Client: Which surface does the binder cover? The target is a NUDIX domain-containing protein from an unclassified Micromonospora, possibly just one domain of it.

Target: MTRVRAAAGVLLRDQTGRVLLVHPVYKDVWEVPGATVEPDESPADACTREIREELGLSIPAGALLCVDWVPASPPWDGGLMFVFDGGVLTADQIAAMRLCPDELDGFQFVEPGRLDEVLIPDWLGGSP

Starting minibinder, 83 residues: MRLVDVEVTEVDRDGNYVTVDLTFEDSNGNLRTVEVTIIFDPDDDGEPVVVDNRSFPRFFIIIAALLSGLLPDVIRDLRRLLR

Computed backbone of the complex, before any changes:
Amino acid sequence: MTRVRAAAGVLLRDQTGRVLLVHPVYKDVWEVPGATVEPDESPADACTREIREELGLSIPAGALLCVDWVPASPPWDGGLMFVFDGGVLTADQIAAMRLCPDELDGFQFVEPGRLDEVLIPDWLGGSP
Amino acid sequence: MRLVDVEVTEVDRDGNYVTVDLTFEDSNGNLRTVEVTIIFDPDDDGEPVVVDNRSFPRFFIIIAALLSGLLPDVIRDLRRLLR
Repeated sequence: MTRVRAAAGVLLRDQTGRVLLVHPVYKDVWEVPGATVEPDESPADACTREIREELGLSIPAGALLCVDWVPASPPWDGGLMFVFDGGVLTADQIAAMRLCPDELDGFQFVEPGRLDEVLIPDWLGGSP
Repeated sequence: MRLVDVEVTEVDRDGNYVTVDLTFEDSNGNLRTVEVTIIFDPDDDGEPVVVDNRSFPRFFIIIAALLSGLLPDVIRDLRRLLR
């Protein structure tokens, strides 16, 4: 019987349409807020829990936008990523965000057309 | 990154999905093409679900962001193929 992991991520935007990215404490990569799906939990529930735990916000997961296979890259064993719409954050919600310091050390909002520069810089041949 | 071309490679009205080759132009002007399947709900005009299994790490975030928020005309045109 094949077993794979599941993870849930959330696409959150500011009021100008920029996408929220977070920086994990022990990785040199930017990503959307997300968590591994726990036992007895749906991917949508994991998304809602992650928004609360990692960002300190009470926002339910919205529509499912994407399902993608994410290959193994230790410590990740490989599995499915479910990306949910989290909607548009108000200025008050952004001001109220509290990053979990054990997990995240930064965030930024990135224009959709520039996401490749932040998320996949190696794909662009590296910057000087 | 911006979407510069959409080529439909499959339409399945029973499954209510289309398969497309999406071509993106990255910030350096290089073209990248990925194949995705977009699954629609025939009774709901809400966001479709994009399925991909060959992307680079984190590229699915770009796909989700560009299709869900910036390309309503593309999604509308693809949905019409299923009528």

Consultant: It covers the target's exposed strand edge from Leu65 to Trp69, a hydrophobic patch including Leu115 and Leu119, and the acidic pair Asp116 and Glu117. A binder strand pairs with the edge, a helix lies across the patch, and a loop meets the acids. Every structure and change in binding here is computed, with nothing measured.

Client: What happens with S27T and D52P in the binder?

Consultant: The variant ranks better and becomes the baseline. In the loop, Thr27 keeps serine's hydrogen bonds to the target's Asp116 and Glu117 and adds packing against Asp116. In the pairing strand, Pro52 gives up backbone hydrogen bonds to the target's Val67 and Trp69, but rests against Cys66 and Asp68 and removes a negative charge beside the latter. Relieving that repulsion may help, though the swaps share the credit.

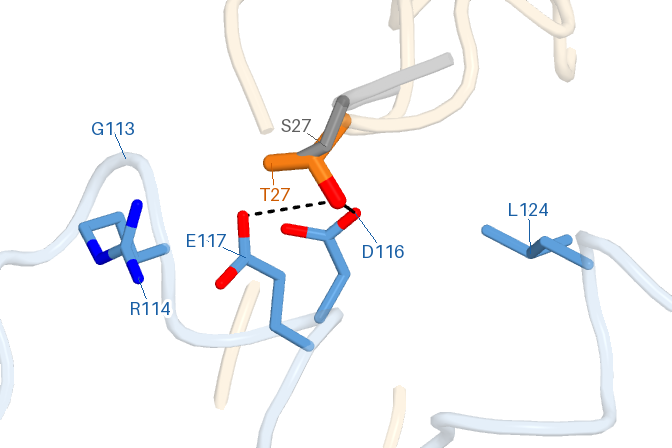
S27T near the target's Asp116 and Glu117, with the old side chain gray, the new one orange and target residues blue. These views use one predicted model apiece and draw its polar contacts as dashes; a bond that most other predictions lack is treated as absent in the text.

Client: And N30A?

Consultant: It ranks about the same, so the baseline stays. The binder's Asn30 only grazes the target's Leu124, and alanine only grazes Gly125. This strand position seems to contribute little either way.

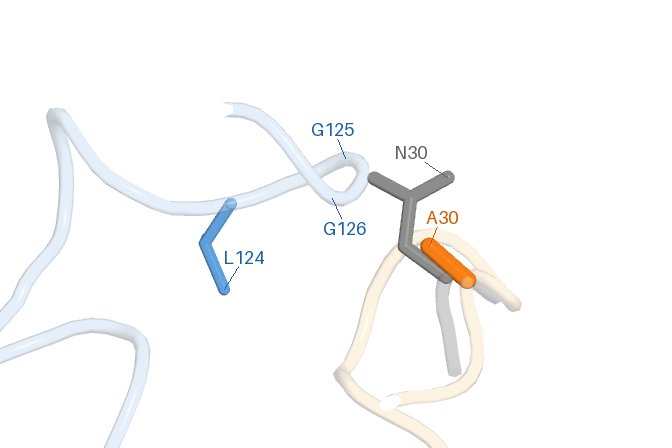
N30A beside the target's Leu124, Gly125 and Gly126.

Client: What about F59L, I61V and G69L in the binder's helix?

Consultant: Together they rank better, and all carry forward. The binder settles into a shifted position. Phe59 lies against the target's Ile120 and Trp123, whereas Leu59 meets Leu115, Asp116 and Leu119. Shortening Ile61 to valine trades the target's Val32 and Leu119 for Asp68. Gly69 makes no lasting contact, but leucine there reaches the target's Arg13, Leu65 and Asp85. Leucine also suits a helix better than glycine, although no swap is tested alone.

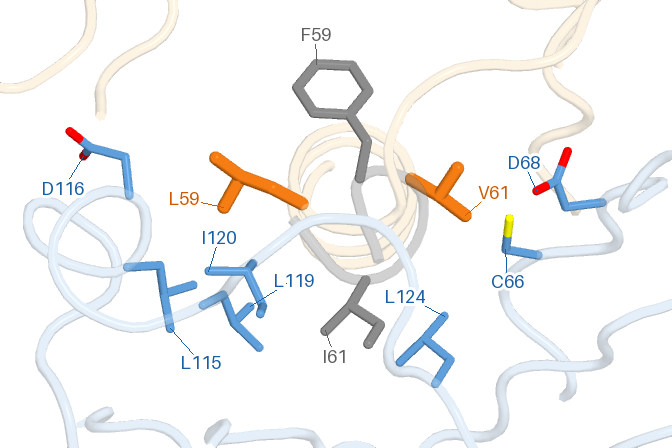
F59L and I61V with the target's Asp68, Leu115, Asp116, Leu119 and Ile120.

Client: How do P52G and A65L fare?

Consultant: That variant ranks far worse, and no reliable binding arrangement is predicted. In the baseline, the binder's Pro52 rests on the target's Cys66 and Asp68, and its Ala65 fits against Val83. Glycine might loosen the strand, or leucine might crowd the helix away, but there are no trustworthy new contacts to check.

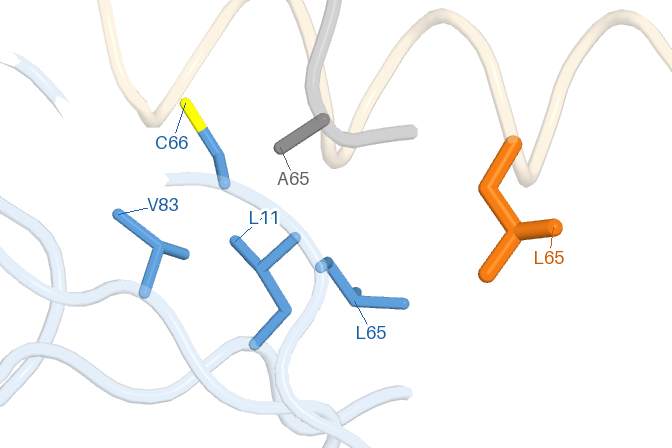
A65L laid onto the earlier design's pose, near the target's Leu11, Leu65, Cys66 and Val83.

Client: Suppose the binder takes T27R, E47I and S68M.

Consultant: It ranks worse, and the binder shifts. Arg27 forms a salt bridge with the target's Glu117, but loses threonine's hydrogen bonds to Asp116 and comes near the positively charged Arg114. Ile47 keeps glutamate's contact with the target's Leu65 but drops Ala63. Met68 presses against Leu65 and Asp85, where serine only brushes Leu65. A new salt bridge and extra packing evidently do not guarantee a gain.

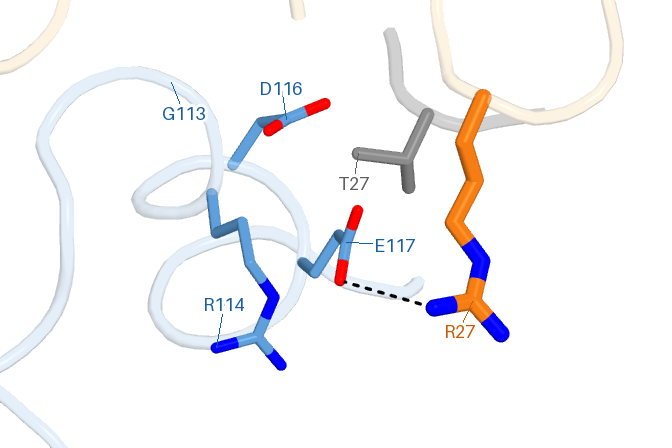
T27R among the target's Arg114, Asp116 and Glu117.

Client: What does S68D do alone?

Consultant: It ranks worse than the baseline. Aspartate loses serine's slight touch on the target's Leu65. Along the helix, the binder's Ile63, Leu66 and Leu69 also lose contact with the target's Leu115, Val19 and Leu65, respectively. Since methionine here reaches the target's Asp85, a negative charge may be unwelcome, though that is an inference.

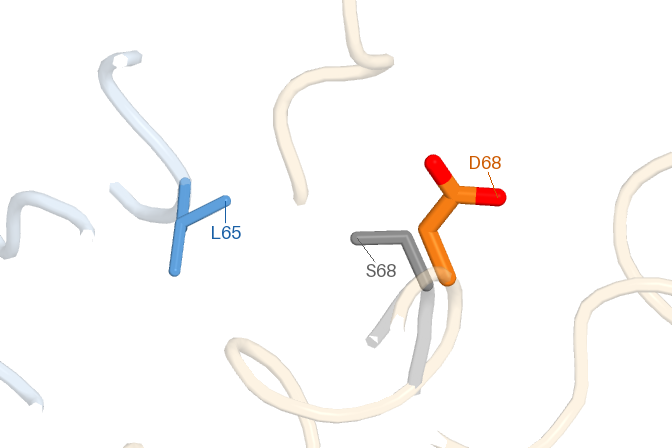
S68D beside the target's Leu65.

Client: How about N16G with I63T?

Consultant: This pair ranks better and joins the baseline. Binder position 16 has no lasting target contact with either residue. In the helix, Ile63 lies against the target's Leu115, which threonine only skims. Meanwhile the binder's Met1 gains a backbone hydrogen bond to the target's Pro112, and its Pro52 loses touch with Cys66. The new bond may matter, but these contacts do not clearly explain the gain.

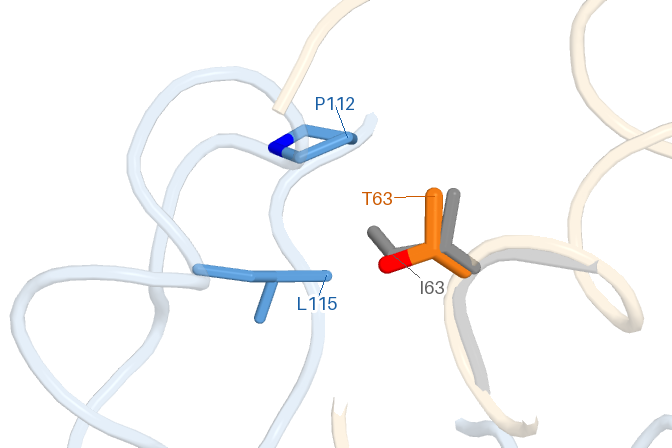
I63T near the target's Pro112 and Leu115.

Client: And T27H with L71A?

Consultant: The result ranks worse. His27 retains threonine's hydrogen bonds to the target's Asp116 but not to Glu117, and the bond from the binder's Met1 to the target's Pro112 disappears. Neither leucine nor alanine at binder position 71 holds onto the target. The ring may fit the acidic pair less neatly, or the lost leucine may matter within the binder.

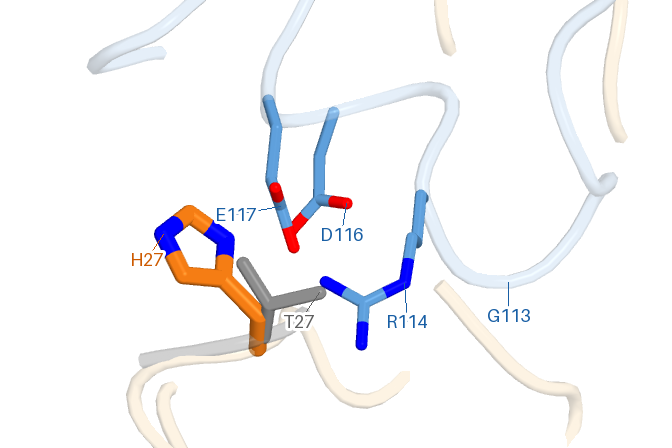
T27H beside the target's Asp116 and Glu117.

Client: Where do T27S and L59Y land?

Consultant: They rank worse as well. Ser27 keeps only the hydrogen bond to the target's Glu117, letting go of Asp116. Tyr59 still meets the target's Asp116, Leu119 and Pro121, but misses Leu115, which leucine reaches. The binder's Met1 again loses its bond to Pro112. Both swaps reduce contact with the same target helix, so either could be responsible.

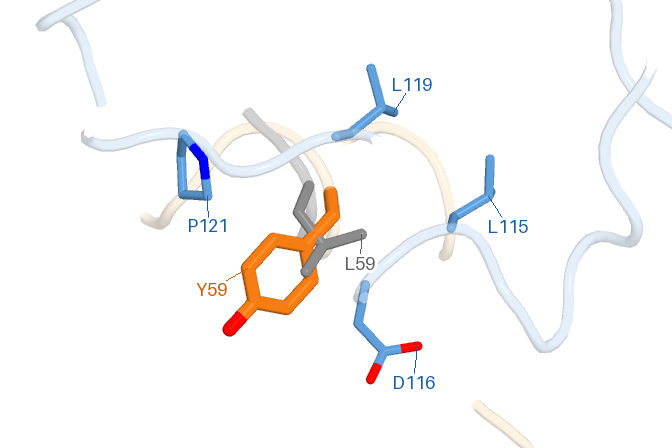
L59Y with the target's Leu115, Asp116, Leu119 and Pro121.

Client: What comes of T27Q, V61T and L66R?

Consultant: The variant ranks far worse, with no dependable complex predicted. In the baseline, the binder's Thr27 bonds to the acidic pair, its Val61 touches the target's Asp68, and its Leu66 nestles against Leu11 and Val19. Putting arginine's charge against those hydrophobic residues is a plausible culprit, but the other swaps cannot be cleared.

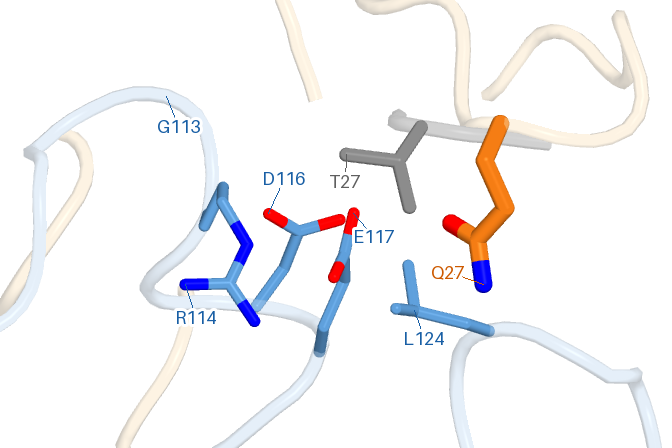
T27Q near the target's Arg114, Asp116 and Glu117.

Client: What if T27S comes with P52A?

Consultant: That combination ranks far worse. Ser27 now bonds to the target's Asp116 but not Glu117, and the binder's Met1 loses its bond to Pro112. Ala52 keeps proline's contact with the target's Asp68 and restores the backbone hydrogen bonds to Val67 and Trp69. Fuller strand pairing is therefore not enough. Proline's rigidity may be useful, though the contacts do not account for so large a drop.

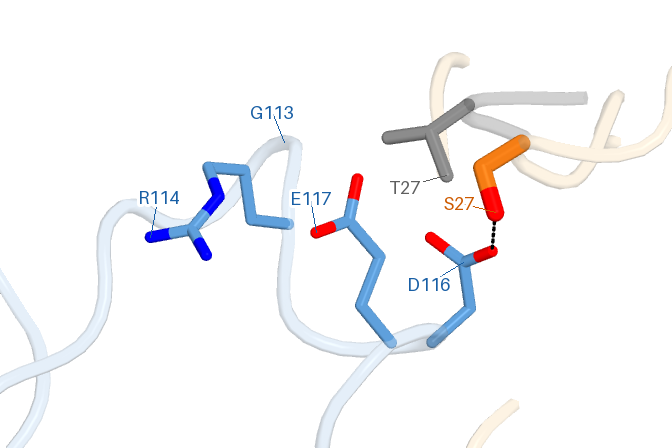
T27S beside the target's Asp116 and Glu117.

Client: And T33V?

Consultant: It ranks better, so Val33 enters the baseline. Neither threonine nor valine at this binder strand position keeps contact with the target, leaving the gain unexplained by the interface. Valine has a similar branched shape without the hydroxyl and favors strands, so it may steady the binder's sheet.

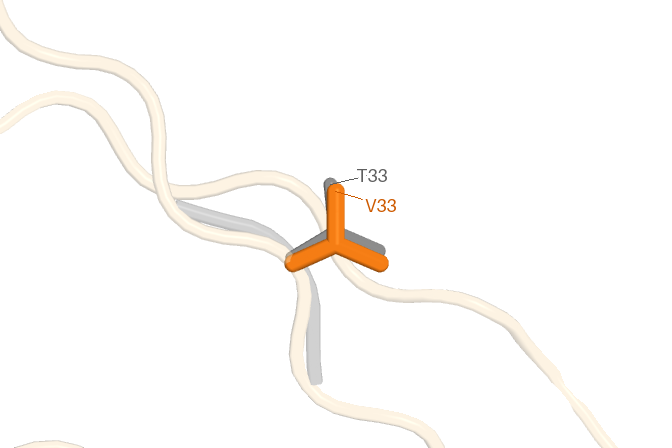
T33V, with no target residue close enough to draw.

Client: How do V50A and L66F compare with that baseline?

Consultant: They rank far worse. Ala50 preserves valine's backbone hydrogen bonds to the target's Leu65 and Val67. Phe66, however, leaves the target's Leu11 and Val19, where leucine sits, for Pro112. The binder shifts, gaining contacts with the target's Trp123 and Leu124 while its Met1 loses the Pro112 bond. The ring may fit leucine's niche poorly, although trimming Val50 could also contribute.

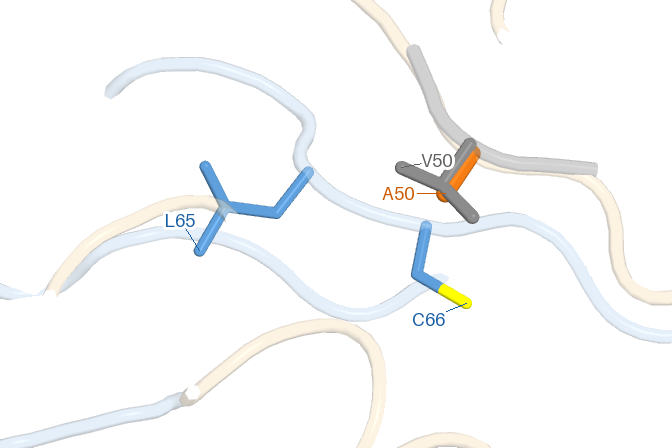
V50A beside the target's Leu65 and Cys66.

Client: What is the effect of L22A?

Consultant: On its own it ranks far worse. Binder position 22 lies in a strand and makes no lasting target contact before or after. Leucine probably supports the binder's core, where alanine would leave a cavity, but the interface itself offers no explanation.

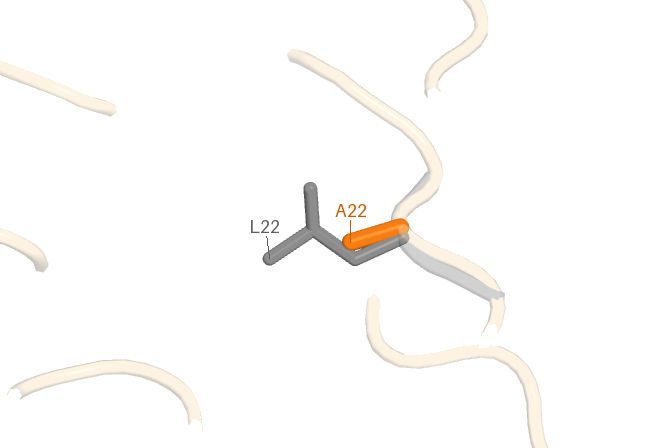
L22A, with no target residue near enough to show.

Client: And L3V together with L22A?

Consultant: Again the variant ranks far worse. Both strand positions stay out of steady contact with the target. In the helix, the binder's Ala65 gains the target's Val83 while its Ile62 loses Leu11. Since L22A causes a large drop alone, L3V is not shown to be harmful, only unable to rescue it.

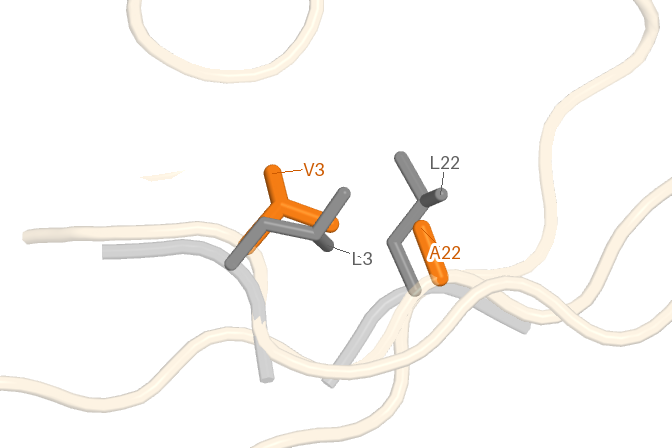
L3V and L22A, with no target residue within drawing range.

Client: What about N28G, V34A and S55P?

Consultant: This set ranks far worse. Binder position 28 just grazes the target's Asp116 either way, and position 34 has no lasting contact. Pro55 keeps serine's contact with the target's Pro71 and adds Trp69, while the binder's Ala65 loses Cys66. Such modest changes do not explain the fall. Thinner internal packing or altered loop shapes might.

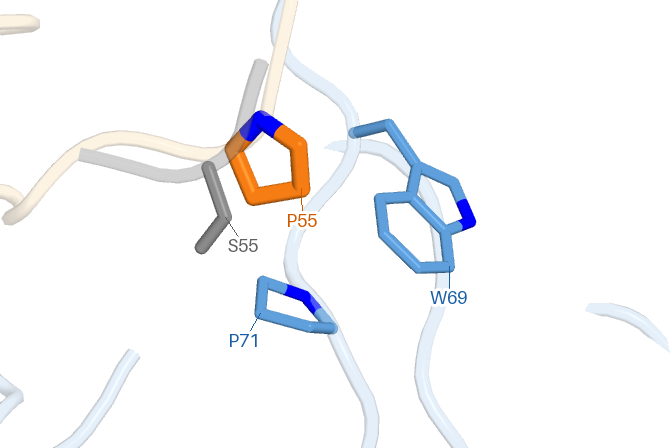
S55P beside the target's Trp69 and Pro71.

Client: Which design comes out best overall?

Consultant: The baseline carrying N16G, S27T, T33V, D52P, F59L, I61V, I63T and G69L. It ranks far better than the start, and its interface is predicted with confidence.

Its sequence: MRLVDVEVTEVDRDGGYVTVDLTFEDTNGNLRVVEVTIIFDPDDDGEPVVVPNRSFPRLFVITAALLSLLLPDVIRDLRRLLR

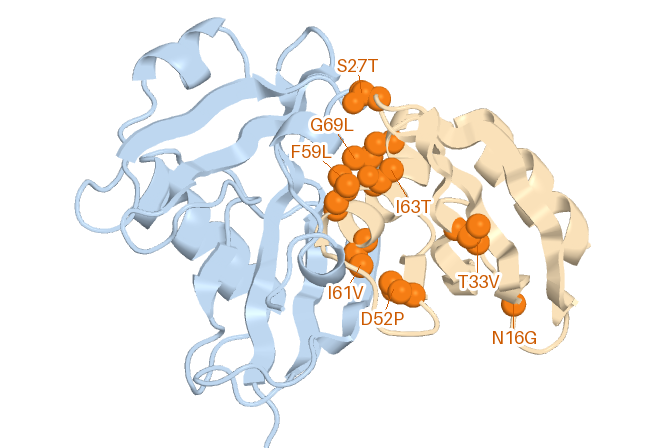
The whole final complex, with the target pale blue, the binder pale orange and side chains that differ from the start as orange spheres.

Client: So what does this target want from a binder?

Consultant: The predictions favor a paired strand, a hydrophobic helix face and a compact polar loop, though most swaps are judged in groups. In the binder's strand, Val50 bonds through its backbone to the target's Leu65 and Val67, while uncharged Pro52 sits against Asp68.

The binder's helix does best with aliphatic side chains: Leu59 on the target's Leu115 and Leu119, Ile62 on Leu11 and Val32, Leu66 on Leu11 and Val19, and Leu69 on Leu65. Small residues, Val61 and Ala65, face the target's Asp68 and Cys66.

At the acidic pair, the favored design has Thr27 hydrogen bonding to both Asp116 and Glu117, with the binder's Met1 bonding through its backbone to the target's Pro112, Gly113 and Asp116.

Away from the interface, the predictions favor Val33 and Leu22 in the binder, and argue most directly against alanine at 22 and aspartate at 68. More tentatively, avoid replacing Thr27 or Pro52, enlarging Ala65, putting an aromatic ring at 59 or 66, or placing a charge at 66.